Engineer: The target is a tail terminator protein from Microbacterium, or possibly one domain of it: MADAPANLTLDVELTTRLAEILGRVPTFAWRPQGPAYQSSEVAIFYGRILDTPDRAIAVRVYSPVDEPHLSRRRVQFHVRGRRDDIADADRLADVLFLVLDNRLRGDGIASITRTSSSQLGADKTGREERTENYLITLDNLEASS

The starting design is a 63-residue minibinder: MTREEVLNSPAYKELKRRVEALEPITRDVYRQLMADLDAVQTPEDVEDVRRYYLAFIRLYRGQ

Predicted starting complex, target first:
Amino acid sequence: MADAPANLTLDVELTTRLAEILGRVPTFAWRPQGPAYQSSEVAIFYGRILDTPDRAIAVRVYSPVDEPHLSRRRVQFHVRGRRDDIADADRLADVLFLVLDNRLRGDGIASITRTSSSQLGADKTGREERTENYLITLDNLEASS
Amino acid sequence: MTREEVLNSPAYKELKRRVEALEPITRDVYRQLMADLDAVQTPEDVEDVRRYYLAFIRLYRGQ
């Protein structure tokens, strides 16, 4: 367990915090150290989705902006739904929006807002994919100085 | 608002009733959300649990 306050302006810390938040959603799971994900779960991944399970969401932070009193981060969620169910990726994207959009999290996150989304079409096995982009505003307590 | 006031609020009570209705449907999700409700301190915590509840309902009905 970290003894110092988490510095969410660091990509690894912010990405991990977001994965942990998503892992609390019922049916979602964040288990980077195992055990393996079950087919009934929506697996949360750091950075990129893996081939299993079918339902997956990867979290990736990018495009940092730091100002003296405000830090912003862009986050992309790469979403994949179950096989041969075109609407399933949409359902997962809706869940992300319900959980994340316009929330004040506290704990270092001042706000989270969806800024865009893109349809990627289905992969070779008929699993629809989307990207969901969010803007995160962070408290600047560690940045003051 | 104090924790006591939050636990007595209409928003908390209605959400608790909805979560309790999950017990016969899915005991694991029921247990998870009831633990979250027991940990509520602020109105914002109630809204967090409500969002998790709605997220589950969205996924459940989409199965």
């Amino acid at each position: 367990m970290a003894d110092a306050p988490a510095n969410l302006t660091l990509d690894v810390e912010l990405t991990t915090r977001l994965a942990e938040i998503l892992g609390r959603v019922p049916t979602f799971a964040w288990r980077p150290q195992g055990p393996a994900y079950q087919s009934s779960e929506v697996a949360i991944f750091y950075g990129r989705i893996l081939d299993t399970p079918d339902r997956a969401i990867a979290v990736r932070v990018y495009s940092p902006v730091d100002e003296p009193h405000l830090s912003r981060r862009r986050v992309q969620f790469h979403v994949r739904g179950r096989r041969d169910d075109i609407a399933d990726a949409d359902r997962l994207a809706d869940v992300l929006f319900l959980v994340l959009d316009n929330r004040l999290r506290g704990d270092g996150i001042a706000s989270i807002t969806r800024t865009s989304s893109s349809q990627l079409g289905a992969d070779k096995t008929g699993r629809e994919e989307r990207t969901e982009n969010y803007l995160i505003t962070l408290d600047n307590l560690e940045a003051s100085s | 608002m104090t924790r006591e006031e939050v636990l007595n609020s209409p928003a908390y009570k209605e959400l608790k009733r909805r979560v309790e209705a999950l017990e016969p449907i899915t005991r694991d999700v029921y247990r998870q959300l009831m633990a979250d409700l027991d940990a509520v301190q602020t109105p914002e915590d109630v809204e967090d649990v409500r969002r998790y509840y709605l997220a589950f309902i969205r996924l459940y009905r989409g199965q």

How does it sit on the target?

Analyst: All the structures and binding effects here are computed, not measured. The binder uses its third and fourth helices. From the third, Val29, Gln32 and Leu33 gather around the target's Pro26, and Gln32 hydrogen-bonds to the backbone of target Arg24.

On the fourth, Tyr52 lies against the target's Arg24, Val25, Pro26 and Val99, and Phe56 also meets Pro26. The binder's Ala55, Arg58 and Leu59 cover target Val95. Salt bridges join binder Asp48 to target Arg103 and binder Arg58 to target Asp94. The binder's Arg51 sits near the like-charged Arg103, and the backbone of its Gly62 hydrogen-bonds to target Arg91.

Engineer: Each trial changes the binder and is compared with the running best, initially this design. What does Leu59 to Lys do?

Analyst: It is predicted to bind more weakly. Leu59 rests on the target's Val95, and with lysine the binder has no reliable placement. A charged tip probably suits that hydrophobic spot poorly. Leucine stays.

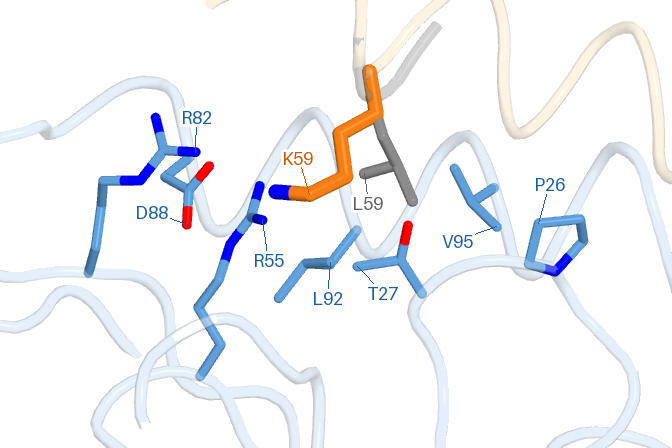
Leu59 to Lys, overlaid on the earlier pose near target Pro26, Leu92 and Val95, with the old side chain gray, the new one orange and target residues blue. Throughout, dashed lines are the polar contacts of just the one model drawn; the description keeps to bonds found in a majority of the models.

Engineer: What about Asp36 to Glu with Gly62 to Ser?

Analyst: The pair is predicted to bind more tightly and becomes the running best. Asp36 hardly reaches the target's Arg24, whereas the longer glutamate forms a salt bridge with it. Ser62 rests against target Arg91, replacing glycine's backbone hydrogen bond. Either change could be responsible.

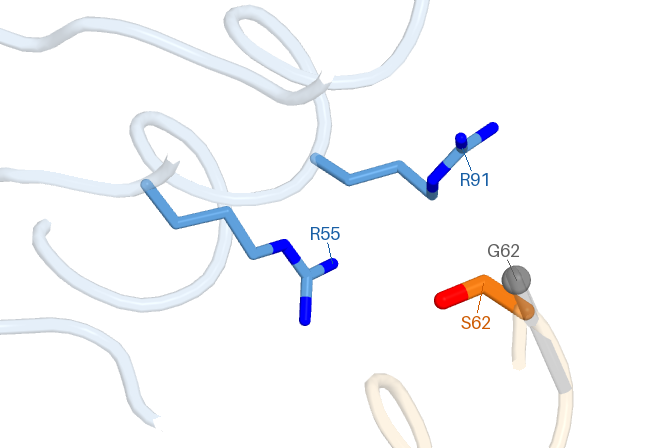
Gly62 to Ser, with target Arg55 and Arg91.

Engineer: And Arg51 to Ser with Leu59 to Phe?

Analyst: Binding is predicted to be much weaker, so neither is kept. In the running best, Arg51 hydrogen-bonds to the backbone of target Val99 and Asp101, and Leu59 nestles against target Phe28 and Val95. The variant's position is uncertain. Serine may be too short and phenylalanine too bulky, but this trial cannot separate them.

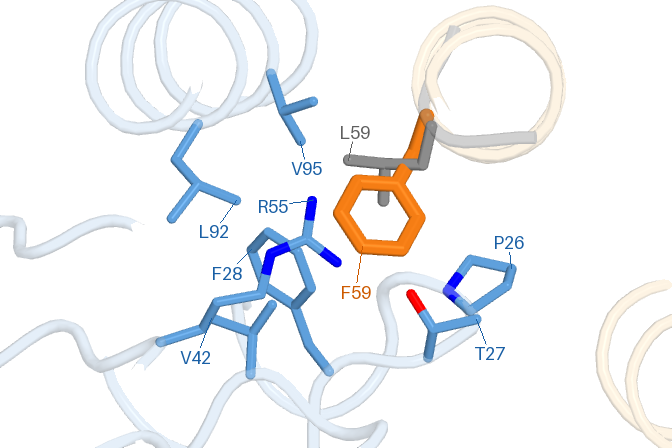
Leu59 to Phe, among target residues including Phe28, Leu92 and Val95.

Engineer: Suppose Glu36 goes back to Asp, along with Ser62 to Glu.

Analyst: That is predicted to bind more weakly, so Glu36 and Ser62 remain. Asp36 loses the salt bridge to target Arg24, and Glu62 only grazes target Arg82 and Arg91. Opposite charges seem to need the right reach, although both changes could contribute.

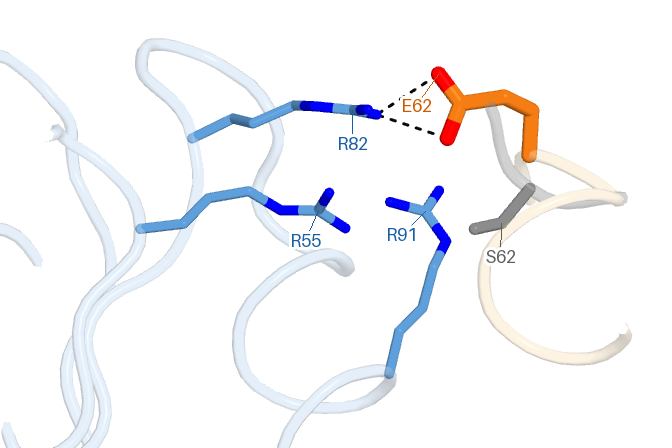
Ser62 to Glu, with target Arg55, Arg82 and Arg91.

Engineer: How do Leu33 to Val and Leu54 to Ile fare?

Analyst: Predicted binding is about the same. Val33 draws back from the target's Pro26, and Ile54 from its Leu98, while binder Tyr52 gains a hydrogen bond to target Arg24. The gain may offset the looser packing. The running best keeps both leucines.

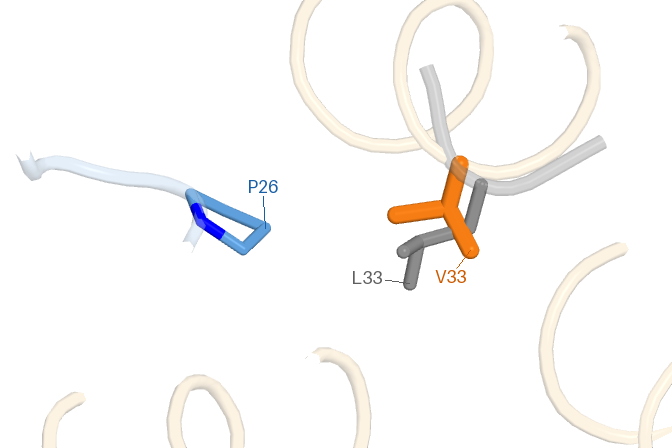
Leu33 to Val, beside target Pro26.

Engineer: What happens with Asp48 to Ser?

Analyst: The variant is predicted to bind far more weakly and is set aside. Asp48 forms a salt bridge with Arg103 in a target loop, and with serine no dependable arrangement emerges. Presumably such a small side chain gives up that hold without supplying another.

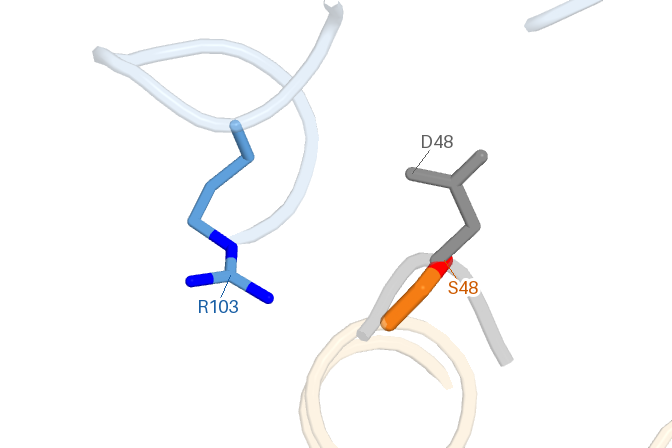
Asp48 to Ser, beside target Arg103.

Engineer: And Tyr52 to Met?

Analyst: Predicted binding is essentially unchanged, and tyrosine stays. Methionine still lies against target Arg24 and Val25, but loses the contact with Val99 and a hydrogen bond to the backbone of Ile21. That suggests the ring and hydroxyl are dispensable if a nonpolar side chain fills the space.

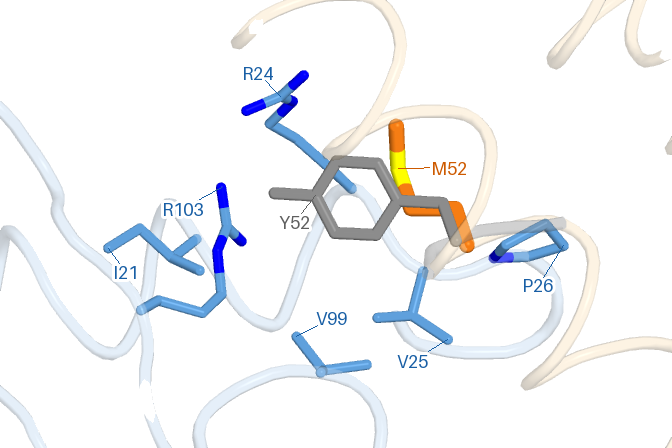
Tyr52 to Met, with target Ile21, Arg24, Val25 and Val99.

Engineer: What does Leu59 to Phe do alone?

Analyst: It is predicted to bind much more weakly, so it is dropped. Leucine fits against the target's Phe28 and Val95, while phenylalanine leaves the docking in doubt, perhaps because its rigid ring crowds them. This change could account for the earlier loss alongside Arg51 to Ser, so the serine's own effect is unknown.

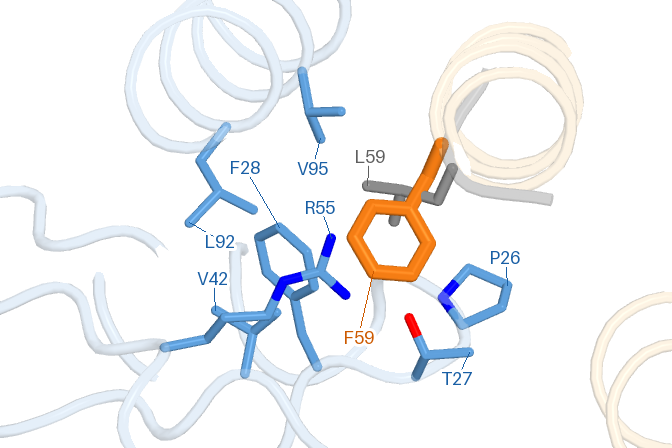
Leu59 to Phe as a single change, near target Phe28 and Val95.

Engineer: Take Leu59 to Met with Gln63 to Met.

Analyst: Much weaker binding is predicted, and neither carries forward. Gln63, at the binder's end, only brushes target Arg82, while Leu59 sits against Phe28 and Val95. The variant has no clear binding position. Losing leucine's branched shape is the likelier cause, but it isn't isolated here.

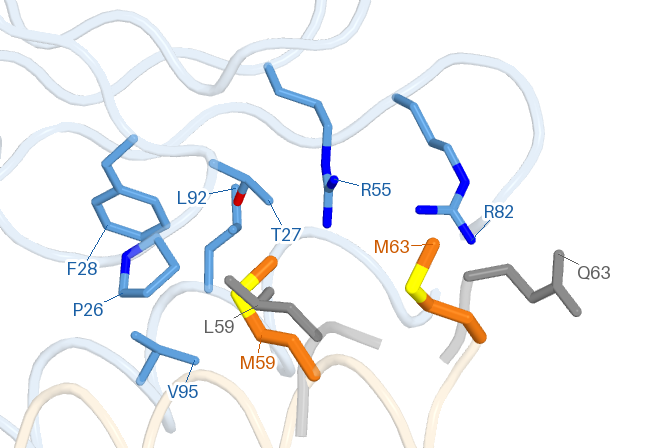
Leu59 to Met and Gln63 to Met, with target Phe28, Arg82 and Val95.

Engineer: How about Tyr52 to Glu with Leu59 to Ile?

Analyst: Together they are predicted to bind far more weakly, and both are discarded. No trustworthy placement remains to inspect. Glutamate would bring a charge to where tyrosine meets the target's Val25 and Val99, and isoleucine branches closer to the backbone than leucine, which may spoil the fit against Phe28 and Val95.

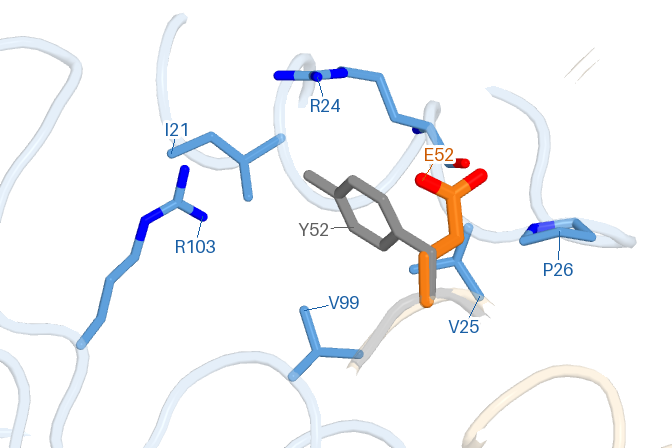
Tyr52 to Glu, superimposed on the earlier pose near target Arg24, Val25 and Val99.

Engineer: What comes of Gln32 to Met with Ala55 to Val?

Analyst: The prediction is for much weaker binding, so the running best stands. How this variant would dock is unclear. Methionine cannot reproduce Gln32's hydrogen bond to the backbone of target Arg24. Ala55 lightly touches the target's Val25, Val95, Leu98 and Val99, and there may be no room for valine. Either explanation is possible.

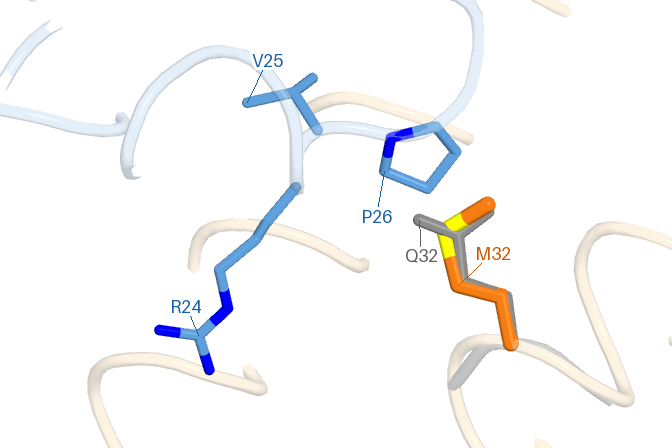
Gln32 to Met, placed on the earlier pose beside target Arg24, Val25 and Pro26.

Engineer: And Asp48 to Ala with Gln63 to Ala?

Analyst: This pair is predicted to bind far more weakly and isn't retained. Alanine can form no salt bridge with target Arg103, and the complex is poorly defined. Since Gln63 only skims target Arg82, and serine at 48 gives a similar result alone, suspicion falls on shortening Asp48.

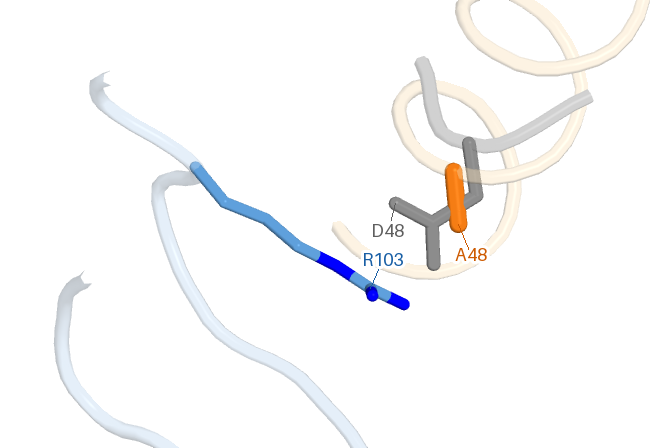
Asp48 to Ala, beside target Arg103.

Engineer: What about Phe56 to Tyr with Arg58 to Phe?

Analyst: The design is predicted to bind much more tightly and becomes the running best. Tyr56 keeps the contact with target Pro26 and adds Thr27. Arg58, despite its salt bridge in the starting design, by now only grazes target Leu98, whereas Phe58 spreads across Arg91, Asp94, Val95 and Leu98. A broad ring plausibly suits that helix face, though the credit belongs to the pair. Elsewhere, binder Glu44 meets target Arg105, and binder Arg51 gains a hydrogen bond to the backbone of target Asn102.

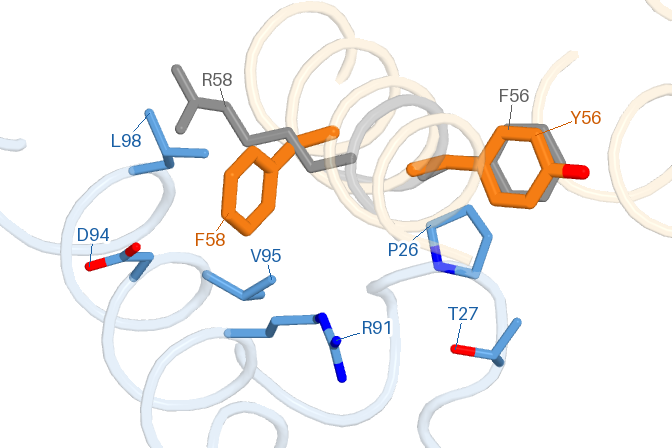
Arg58 to Phe and Phe56 to Tyr, with target Pro26, Thr27, Arg91, Asp94, Val95 and Leu98.

Engineer: From there, what do Ala55 to Val and Tyr56 to Met do?

Analyst: They are predicted to weaken binding greatly, and neither is adopted. The binder's position becomes unreliable. Methionine removes the ring lying on target Pro26 and Thr27, and valine adds bulk facing Val25, Val95, Leu98 and Val99. Both trials with Val55 fare badly, which hints at crowding, but each includes another change.

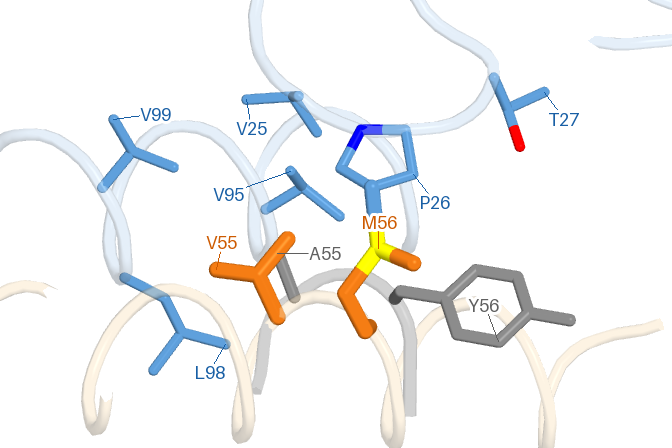
Ala55 to Val and Tyr56 to Met, with target Val25, Pro26, Thr27, Val95, Leu98 and Val99.

Engineer: And Glu36 to Lys with Phe58 to Ser?

Analyst: Far weaker binding is expected, so Glu36 and Phe58 stay. No convincing complex emerges. Lysine would put a positive charge by target Arg24 in place of a salt bridge, and serine is too small to cover the surface from Arg91 to Leu98. Their shares of the loss are unknown.

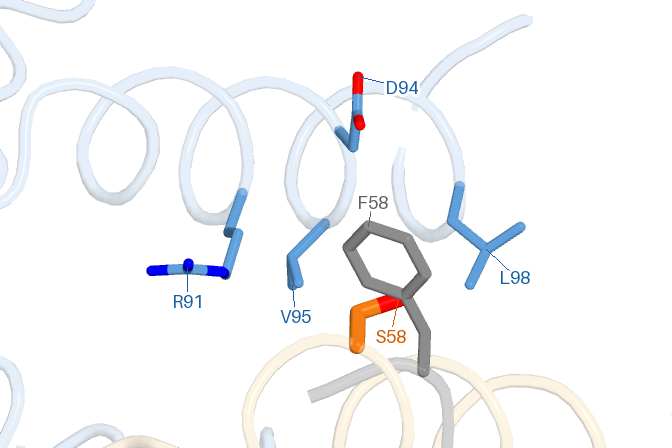
Phe58 to Ser, with target Arg91, Asp94, Val95 and Leu98.

Engineer: How does Asp48 to Phe turn out?

Analyst: It is predicted to bind about as tightly, and Asp48 is retained. Phenylalanine gives up salt bridges to target Arg103 and Arg105 and settles against Leu104. The binder's Glu44 and Asp45 also lose hold of Arg105, and its Ser62 loses a backbone hydrogen bond to target Arg91. Hydrophobic packing apparently can replace charge pairing on this loop, which serine and alanine may be too small to do.

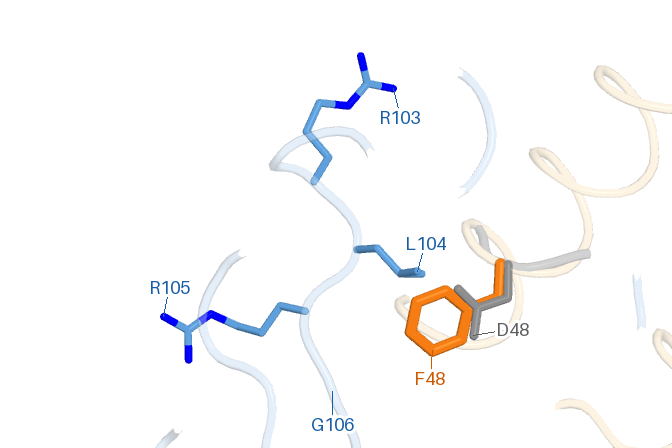
Asp48 to Phe, with target Arg103, Leu104 and Arg105.

Engineer: What does Phe58 to Leu do?

Analyst: With leucine, the design is predicted to bind more weakly, so phenylalanine remains. Leu58 still meets the target's Arg91 and Leu98 but no longer covers Asp94 and Val95. This single change suggests that the ring's breadth matters beyond its hydrophobicity.

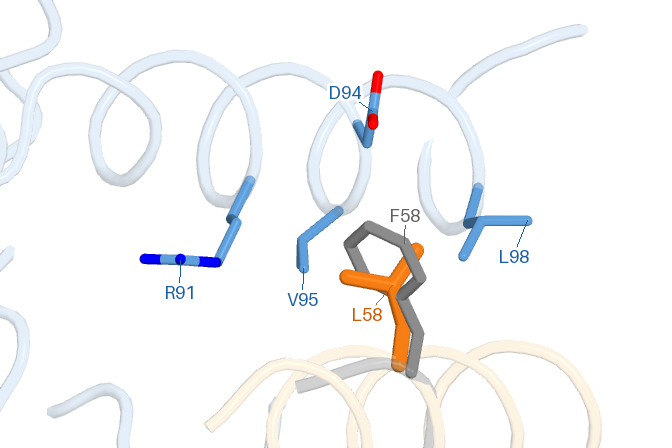
Phe58 to Leu, with target Arg91, Asp94, Val95 and Leu98.

Engineer: And Tyr52 to Leu?

Analyst: Tighter binding is predicted, making this the running best. Leucine stays against target Arg24 and Val25, losing Val99 and the hydrogen bond to Ile21's backbone. Further along, binder Glu44 and Glu47 now rest on target Leu104, while Glu44, Asp45 and Asp48 give up contacts with target Arg105. Binder Asp48 also ends up near the like-charged target Asp107. The contacts don't clearly explain the gain, since methionine makes the same local ones with no predicted benefit.

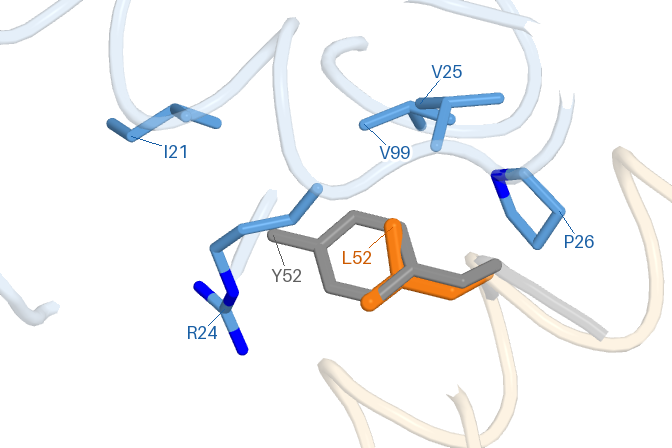
Tyr52 to Leu, with target Ile21, Arg24, Val25 and Val99.

Engineer: What about Gln32 to Leu with Leu52 to Ala?

Analyst: That combination is predicted to bind much more weakly and is left behind. Its docking is uncertain. Leucine at 32 cannot hydrogen-bond to the backbone of target Arg24, and alanine at 52 would probably leave a gap against Arg24 and Val25. Either or both may matter.

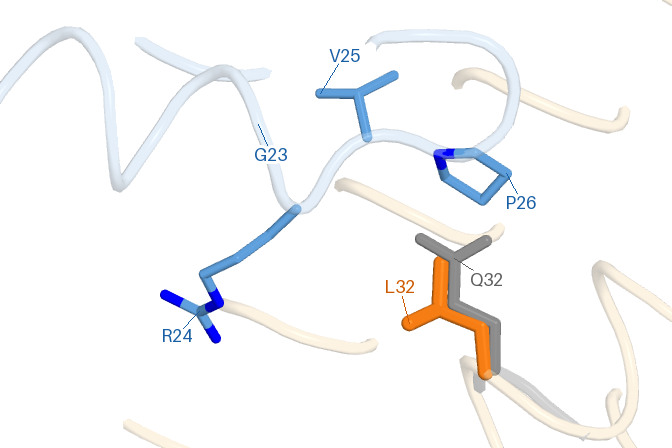
Gln32 to Leu, overlaid on the earlier pose near target Arg24, Val25 and Pro26.

Engineer: Which design is best overall?

Analyst: The one carrying Asp36 to Glu, Tyr52 to Leu, Phe56 to Tyr, Arg58 to Phe and Gly62 to Ser. It is predicted to bind much more tightly than the starting design, with a confidently modelled interface.

Its sequence is: MTREEVLNSPAYKELKRRVEALEPITRDVYRQLMAELDAVQTPEDVEDVRRLYLAYIFLYRSQ

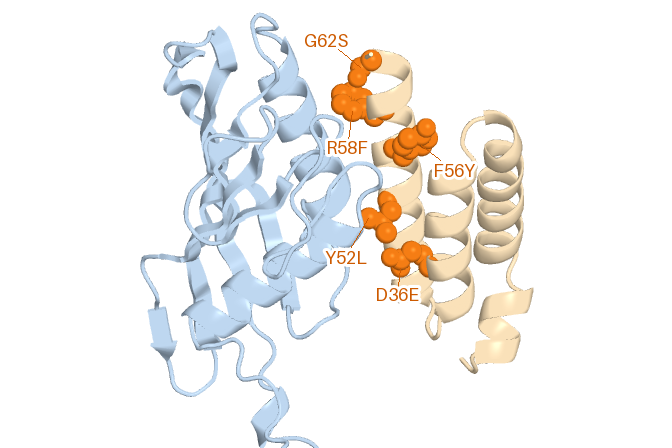
The whole final complex, with the target pale blue, the binder pale orange and side chains that differ from the start as orange spheres.

Engineer: So what does this target want from a binder?

Analyst: The predictions favor nonpolar packing over two neighbouring patches. Around the target's Arg24, Val25 and Pro26, that comes from binder Val29, Leu33, Leu52 and an aromatic ring at 56. On the target helix bearing Val95, they favor a broad Phe58 and specifically leucine at 59, with Ser62 resting on Arg91. Position 55, facing both patches, is probably best left small.

Polar contacts frame that core. Binder Glu36 reaches target Arg24, and Gln32 bonds to its backbone. Binder Arg51 bonds to the target backbone at Leu98, Val99, Asp101 and Asn102. None of these positions is changed alone, so their individual worth is less certain. Position 48 seems to need a grip on the target loop, either aspartate on Arg103 or phenylalanine on Leu104.

The predictions argue against a small side chain at 48, lysine or phenylalanine at 59, and a smaller one in place of Phe58. On the less direct evidence of paired changes, they also disfavor other replacements for Leu59, a charged or tiny residue at 52, extra bulk at 55, a nonpolar residue at 32 and a positive charge at 36.